Changing an antibody Fv at its interface with a PTS EIIA domain

The target was a PTS EIIA type-2 domain-containing protein from an uncultured bacterium: MGSKKRVFEQAGVLFEAHLGLARSVIFDSLFAREKLGSTGLGQGVAIPHGRIKGLKQAAGAFMRLASPVPFDSPDGRPVNLLFILLVPEQATEEHLQILSELAQRFSDRAFRENLQQASDVTAVISLFQA

The starting binder was an antibody Fv: VH: EVQLVESGGGLIQPGGSLRLSCAASGFKIPQHEMSWVRQAPGKGLEWVSVIDVEGYIFYADSVKGRFTISRDNSKNTLYLQMSSLRAEDTAVYYCARDHILYIEYWGQGTMVTVSS VL: DIQMTQSPFTLSASVGDRVTITCRASQSIGKNLNWYQQKPGKAPKLLIYAADELQSGVPSRFSGSESGTDFTLTISSLQPEDFATYYCQQKNLSSATFGQGTKVEIK

Backbone model:
Amino acid sequence: MGSKKRVFEQAGVLFEAHLGLARSVIFDSLFAREKLGSTGLGQGVAIPHGRIKGLKQAAGAFMRLASPVPFDSPDGRPVNLLFILLVPEQATEEHLQILSELAQRFSDRAFRENLQQASDVTAVISLFQA
Amino acid sequence: EVQLVESGGGLIQPGGSLRLSCAASGFKIPQHEMSWVRQAPGKGLEWVSVIDVEGYIFYADSVKGRFTISRDNSKNTLYLQMSSLRAEDTAVYYCARDHILYIEYWGQGTMVTVSS
Amino acid sequence: DIQMTQSPFTLSASVGDRVTITCRASQSIGKNLNWYQQKPGKAPKLLIYAADELQSGVPSRFSGSESGTDFTLTISSLQPEDFATYYCQQKNLSSATFGQGTKVEIK
């Protein structure tokens, strides 16, 4: 896992396996959005997102990478914490509210540190639910 | 070096129209959220409008229907088209580059005066 | 709509003083609060984002903190260049709201 493209490929595999969405559609949407401008927040975090034809409701997945990857973040830091957000093609204001809330959560240093330290999926889920 | 230079301000009568420009250097406007913020003389800051990386546009209620934000990628320029101007629109107008939850860079502003 | 209420509107202080400015959000906003400095005739400048994160190049005498919906900007030892107006701000991807401002004047 050494590149932004490989991260988006893995996200495609993840969403296909869990939601039945075609992985190439997911990759193409995430990469197309990223080409407009980096979705890196800084502080080792990114929130890649994309619109998916046929999706009925927003879907998200968290990824923690063993090795950080370059993401063209504004602070120049590589990213190892990602929340990938897929939204219905028609969504506009709703998905911006979700993105704003995610950005707000990740702006909290304690939240980022707890995500780095989490030992399993259950711990991660508990952090997002708190 | 990031720079934002506003122009196009001036004196205009109520009901008139005016287009503000903001020339950017050191970055490409379409790759960033861009906003307008205004400040009436002796008053505080008021957010006016934003255009995001994907081209979605939002306005403050006070200007909705009268102002239009846009950008010209070939000129690396942000615009604010103002119409149906009112005395309460009198302000210094700042062009700004946003980063998601905060404003990172500001221009020096251009003054718009709406007066009979 | 989120409203941001700053206090005080005006504050008189001497060089070397510890200065505290307060901003209250009308509802919970987590750590989503920024502080800007504006000197007369100049554009605002970002000081602090995410309640307590110092922007690059901002002196360490500036700090931010929060408790619930109350946010504080502190200048630990006021310098001559710190006489300015300070604004808090909450923003999301589709809107932004500023506080009314606090003018810090020389005593």

Heavy and light chain residues carry the prefixes H: and L:, and target residues have no prefix. Numbering is sequential along each chain, not by an antibody scheme. All structures and binding outcomes here were computed, and none was measured experimentally.

The site combined nonpolar side chains (L36, L96, L99 and A103 on helices, L41 on a loop) with several arginines. Heavy chain CDR2 lay against R33, L36, R51, T92 and L96, while heavy chain CDR3 reached L41, P74, A103 and Q104. The light chain met the stretch from L96 to R112.

The first mutant, H:P30G/H:Y56L/H:H99E, came out far behind the starting design in the prediction. H:Y56 had hydrogen-bonded to R51 and H:H99 to the backbone of L41, whereas H:P30 had only grazed L36. Leucine cannot make the tyrosine's hydrogen bond, but the mutant could not be placed reliably on the target, and no single change could be blamed.

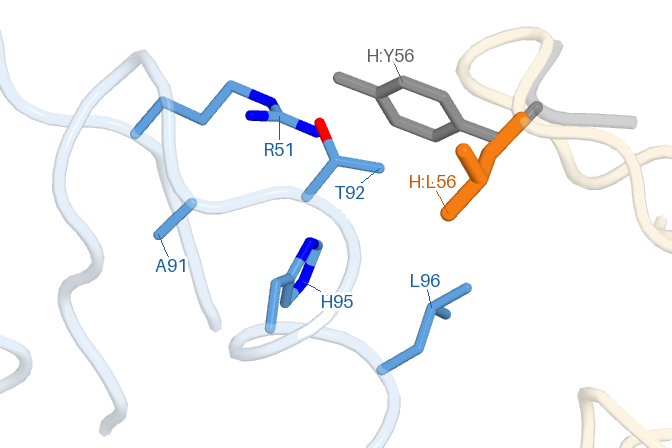
H:Y56L is shown near R51, T92 and L96, with the old side chain gray, the new one orange and target residues blue. Throughout, dashed lines are the polar contacts of just the one model drawn; the description keeps to bonds found in a majority of the models.

H:Q31F/H:Y56K was predicted to destabilize the complex severely. H:Q31 had only brushed L36 and G37. Lysine at H:56 may have been repelled by R51, although the binding orientation was too uncertain to show this.

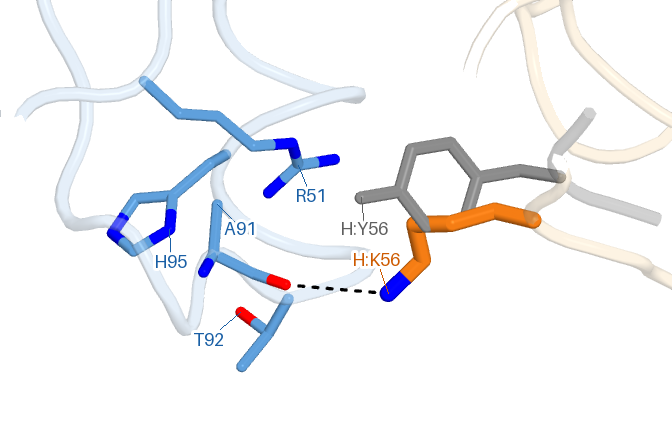
H:Y56K is shown with R51, T92 and H95.

The single change L:E53W was expected to reduce affinity sharply. The glutamate had formed salt bridges with R109 and R112, which a bulky, neutral tryptophan cannot replace. That loss probably contributed, though no dependable model of the complex emerged.

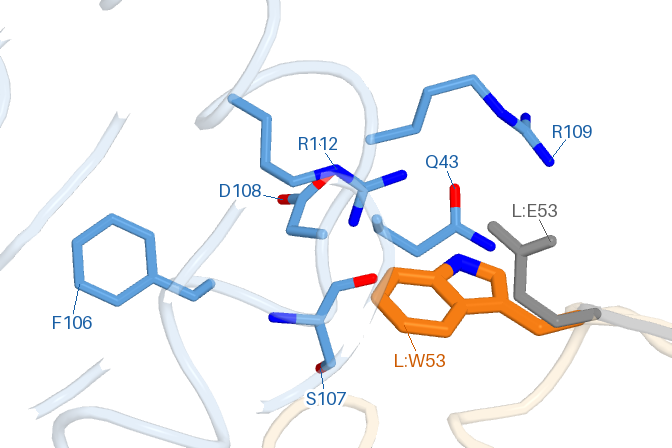
L:E53W, overlaid on the earlier design's pose, is shown near Q43, R109 and R112.

H:V53Y/H:H99I/L:L93W also fell far behind in the prediction. H:V53 had rested against R33 and L36, H:H99 against L41 and P74, and L:L93 against L96 and L99. The larger aromatic rings may have crowded the interface, but the mutant's placement was unresolved.

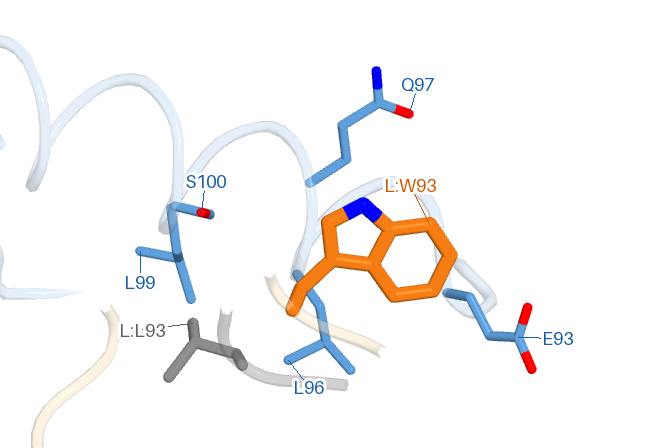
L:L93W is shown with L96, Q97, L99 and S100.

H:D52H/L:G30R came out ahead in the prediction and became the best design so far. Where glycine had skimmed Q104, L:R30 lay against Q104 and R105, despite sharing the latter's charge. H:H52 gave up the aspartate's faint contact with L96. Elsewhere, H:E54 gained a salt bridge with R33 and a hydrogen bond to H49, and H:Q31 settled against L36, while light chain backbone hydrogen bonds to Q104 and S100 disappeared. The benefit may thus have been partly indirect, and neither change could be credited alone.

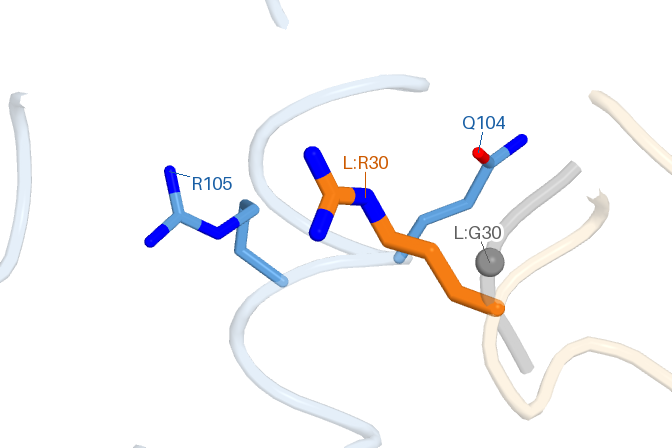
L:G30R is shown with Q104 and R105.

On that background, H:E54Q was expected to reduce affinity. Glutamine still touched R33 and hydrogen-bonded to H49, but the salt bridge was gone. Because the two side chains are nearly the same shape, the comparison suggested that the negative charge itself mattered.

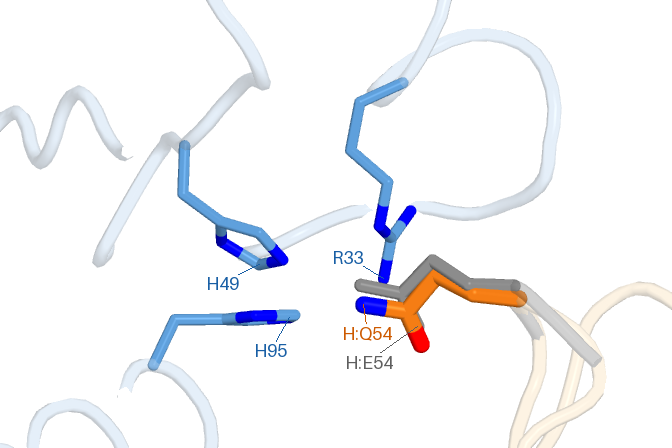
H:E54Q is shown with R33, H49 and H95.

H:I100Y was predicted to stabilize the complex and was carried forward. Isoleucine had contacted L41, and tyrosine reached both L41 and A103, perhaps because a broad ring filled this nonpolar space better. H:F58 also met E93, and L:L93 recovered its backbone hydrogen bond to S100.

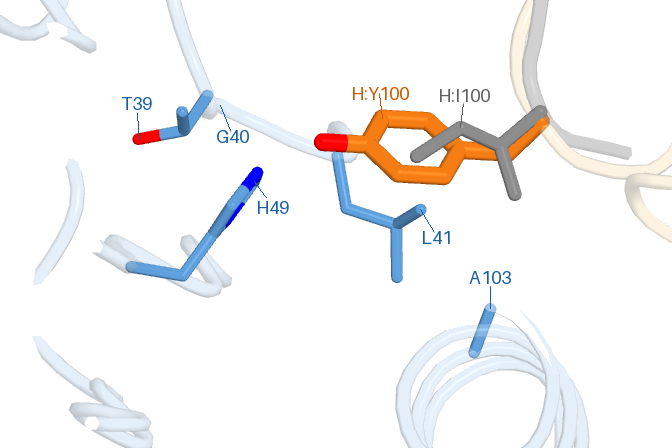
H:I100Y is shown with T39, L41 and A103.

With L:E53T, the prediction fell behind the best design so far. The short, neutral threonine lost the salt bridges to R109 and R112 and found no lasting partner, while L:Y49 lost a hydrogen bond to Q43. Like the tryptophan mutant, this pointed to a need for an acidic side chain here.

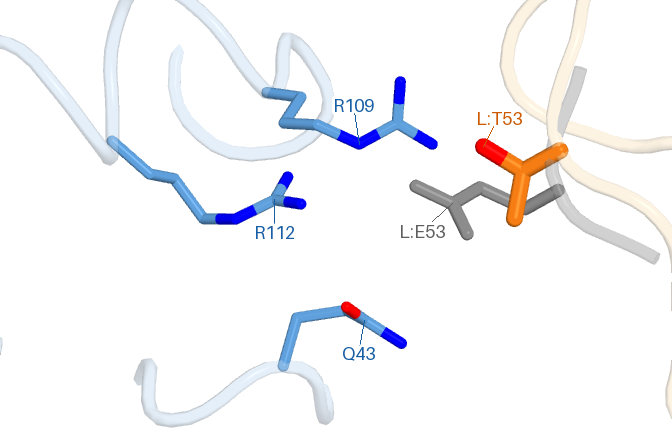
L:E53T is shown with Q43, R109 and R112.

H:Y56E/L:Y49G/L:L93F was predicted to destabilize the complex. H:E56 formed a salt bridge with R51 but gave up the tyrosine's packing against T92 and H95. L:G49 could not bond to Q43, and L:F93 kept L96 while trading L99 and S100 for Q97. A new charge pair apparently did not repay these combined losses.

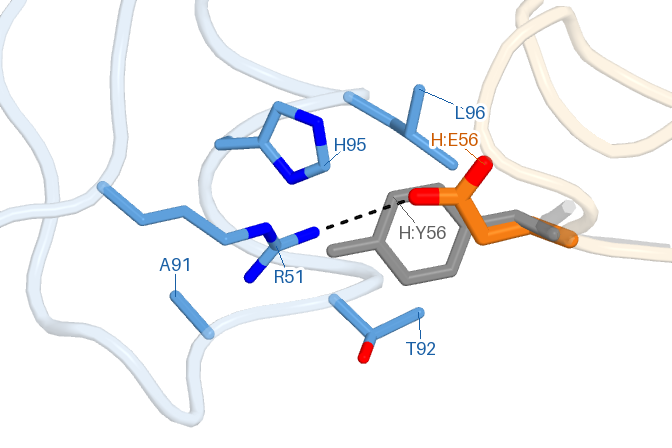
H:Y56E is shown with R51, T92, H95 and L96.

H:V53P/H:Y100F/L:D52P left predicted affinity about level and was not kept. H:P53 drew back from R33 and L36, and the salt bridges from L:D52 to R109 and L:E53 to R112 were lost. H:F100 retained L41 and A103 and added T39. The tyrosine hydroxyl may therefore have been dispensable, although gains and losses could have cancelled.

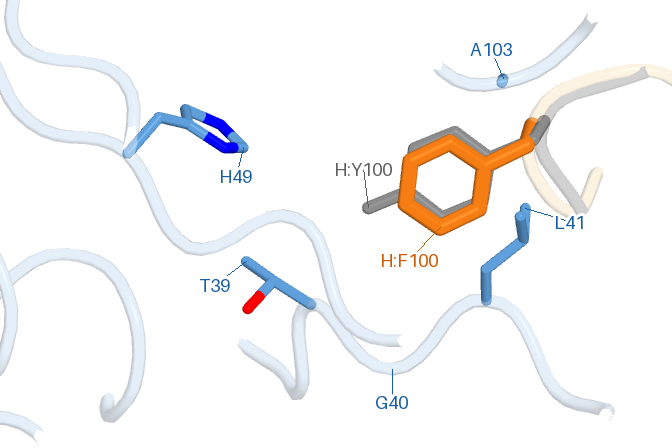
H:Y100F is shown with T39, L41 and A103.

Lower affinity was expected for H:E54Y/H:Y56L/L:Y49F. H:Y54 spread across R33, L36, R51 and H95, but without the glutamate's salt bridge or its hydrogen bond to H49. H:L56 and L:F49 lacked the hydroxyls for bonding to R51 and Q43, respectively. Broader packing at one position seemed a poor exchange for these polar interactions.

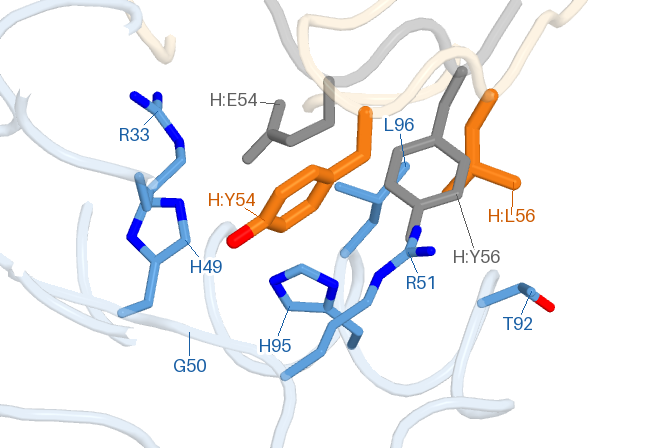
H:E54Y and H:Y56L are shown with R33, H49, R51, T92 and H95.

L:K31L came out behind in the prediction. Both lysine and leucine lay against D108, so the contacts did not explain the difference. A positive side chain may simply have suited this acidic neighbor better.

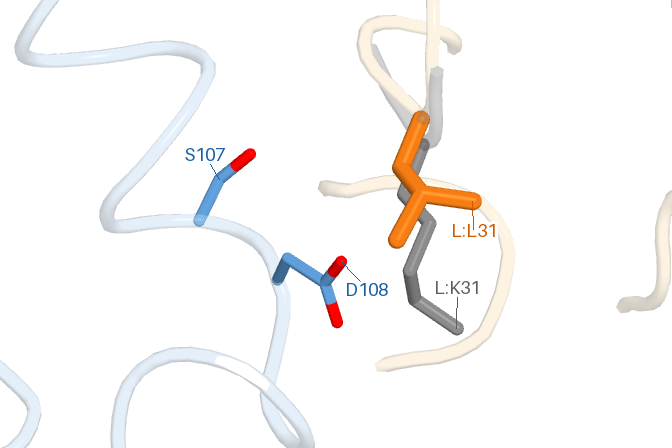
L:K31L is shown with S107 and D108.

H:Y100I/H:L101V was expected to reduce affinity. The restored isoleucine still touched L41 and A103, while H:V101 kept A103 and exchanged Q104 for S107. Neighboring H:H99 lost its packing against L41 and P74, and L:D52 its salt bridge to R109. Gains elsewhere, including a salt bridge from L:K31 to D108, apparently did not compensate. This agreed with a preference for a ring at H:100, though the valine's effect was not isolated.

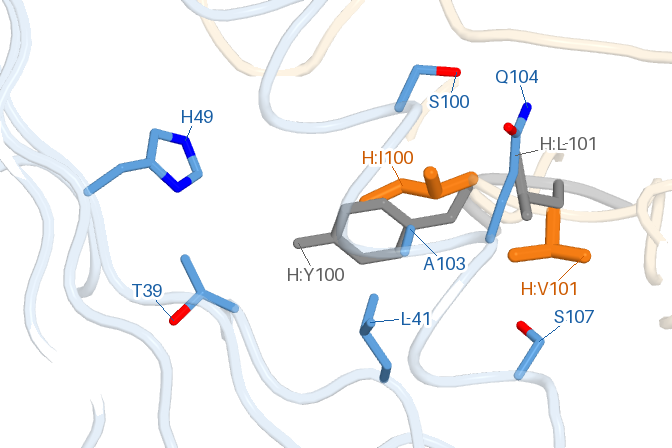
H:Y100I and H:L101V are shown with L41, A103, Q104 and S107.

H:Q31K/H:E104P/L:S94L was expected to enhance affinity, and all three changes were kept. L:S94 had made no stable contact, whereas leucine reached L96 and Q97, plausibly extending the nonpolar cover over that helix. Contact at H:31 shifted from L36 to G37, and H:P104 lost the glutamate's marginal contact with P74. Their separate contributions remained unknown.

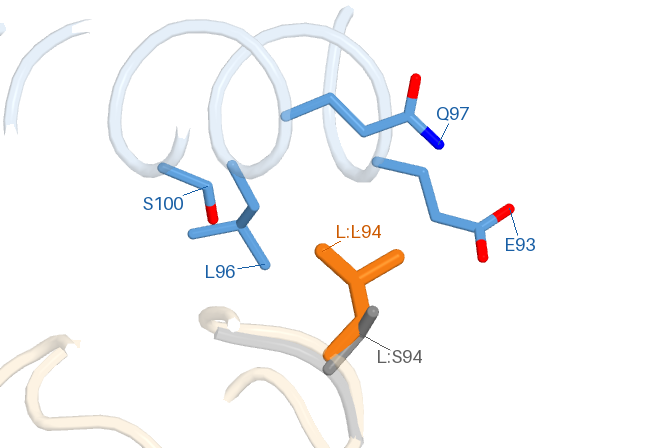
L:S94L is shown with E93, L96, Q97 and S100.

H:P30A/H:Y56R/L:L93V was predicted to destabilize the complex greatly relative to the best design so far. H:R56 hydrogen-bonded to the backbone of T92 but brought positive charge close to R51. The shorter L:V93 held on to S100 while losing L96 and L99, and H:A30, like proline, scarcely reached L36. Repulsion and lost hydrophobic packing were both plausible causes.

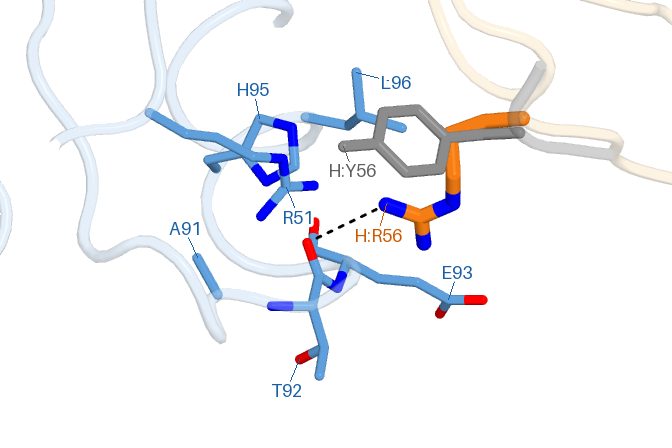
H:Y56R is shown with R51, T92 and L96.

The best design overall carried H:Q31K/H:D52H/H:I100Y/H:E104P/L:G30R/L:S94L. It came out far ahead of the start in the prediction, with a confidently modelled interface.

Its sequence was: VH: EVQLVESGGGLIQPGGSLRLSCAASGFKIPKHEMSWVRQAPGKGLEWVSVIHVEGYIFYADSVKGRFTISRDNSKNTLYLQMSSLRAEDTAVYYCARDHYLYIPYWGQGTMVTVSS VL: DIQMTQSPFTLSASVGDRVTITCRASQSIRKNLNWYQQKPGKAPKLLIYAADELQSGVPSRFSGSESGTDFTLTISSLQPEDFATYYCQQKNLLSATFGQGTKVEIK

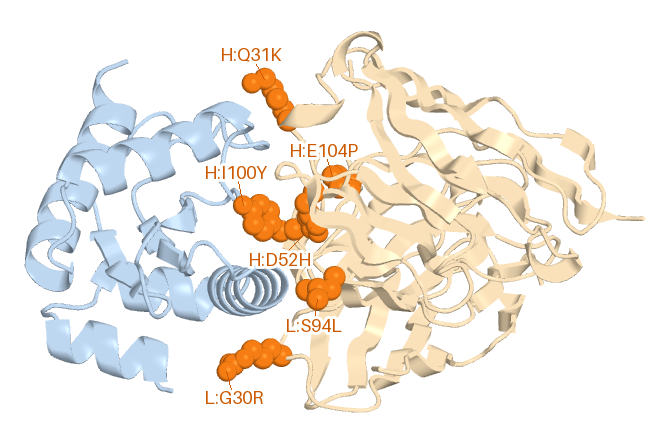
The whole final complex is shown with the target pale blue, the binder pale orange and side chains that differ from the start as orange spheres.

For this target, the predictions favored acidic side chains facing arginines, with H:E54 against R33 and L:E53 against R109 and R112. They also favored lysine over leucine at L:31 beside D108, and an aromatic ring at H:100 against L41 and A103. Single changes supported each of these preferences. Combined changes suggested, less directly, keeping tyrosine at H:56 to bond with R51 while covering T92, H95 and L96, leucines at L:93 and L:94 over L96, histidine at H:99 against L41, and tyrosine at L:49 for Q43. The predictions argued against neutralizing either glutamate and, more tentatively, against placing positive charge beside R51, enlarging or shortening L:L93, or giving up polar bonds for extra packing.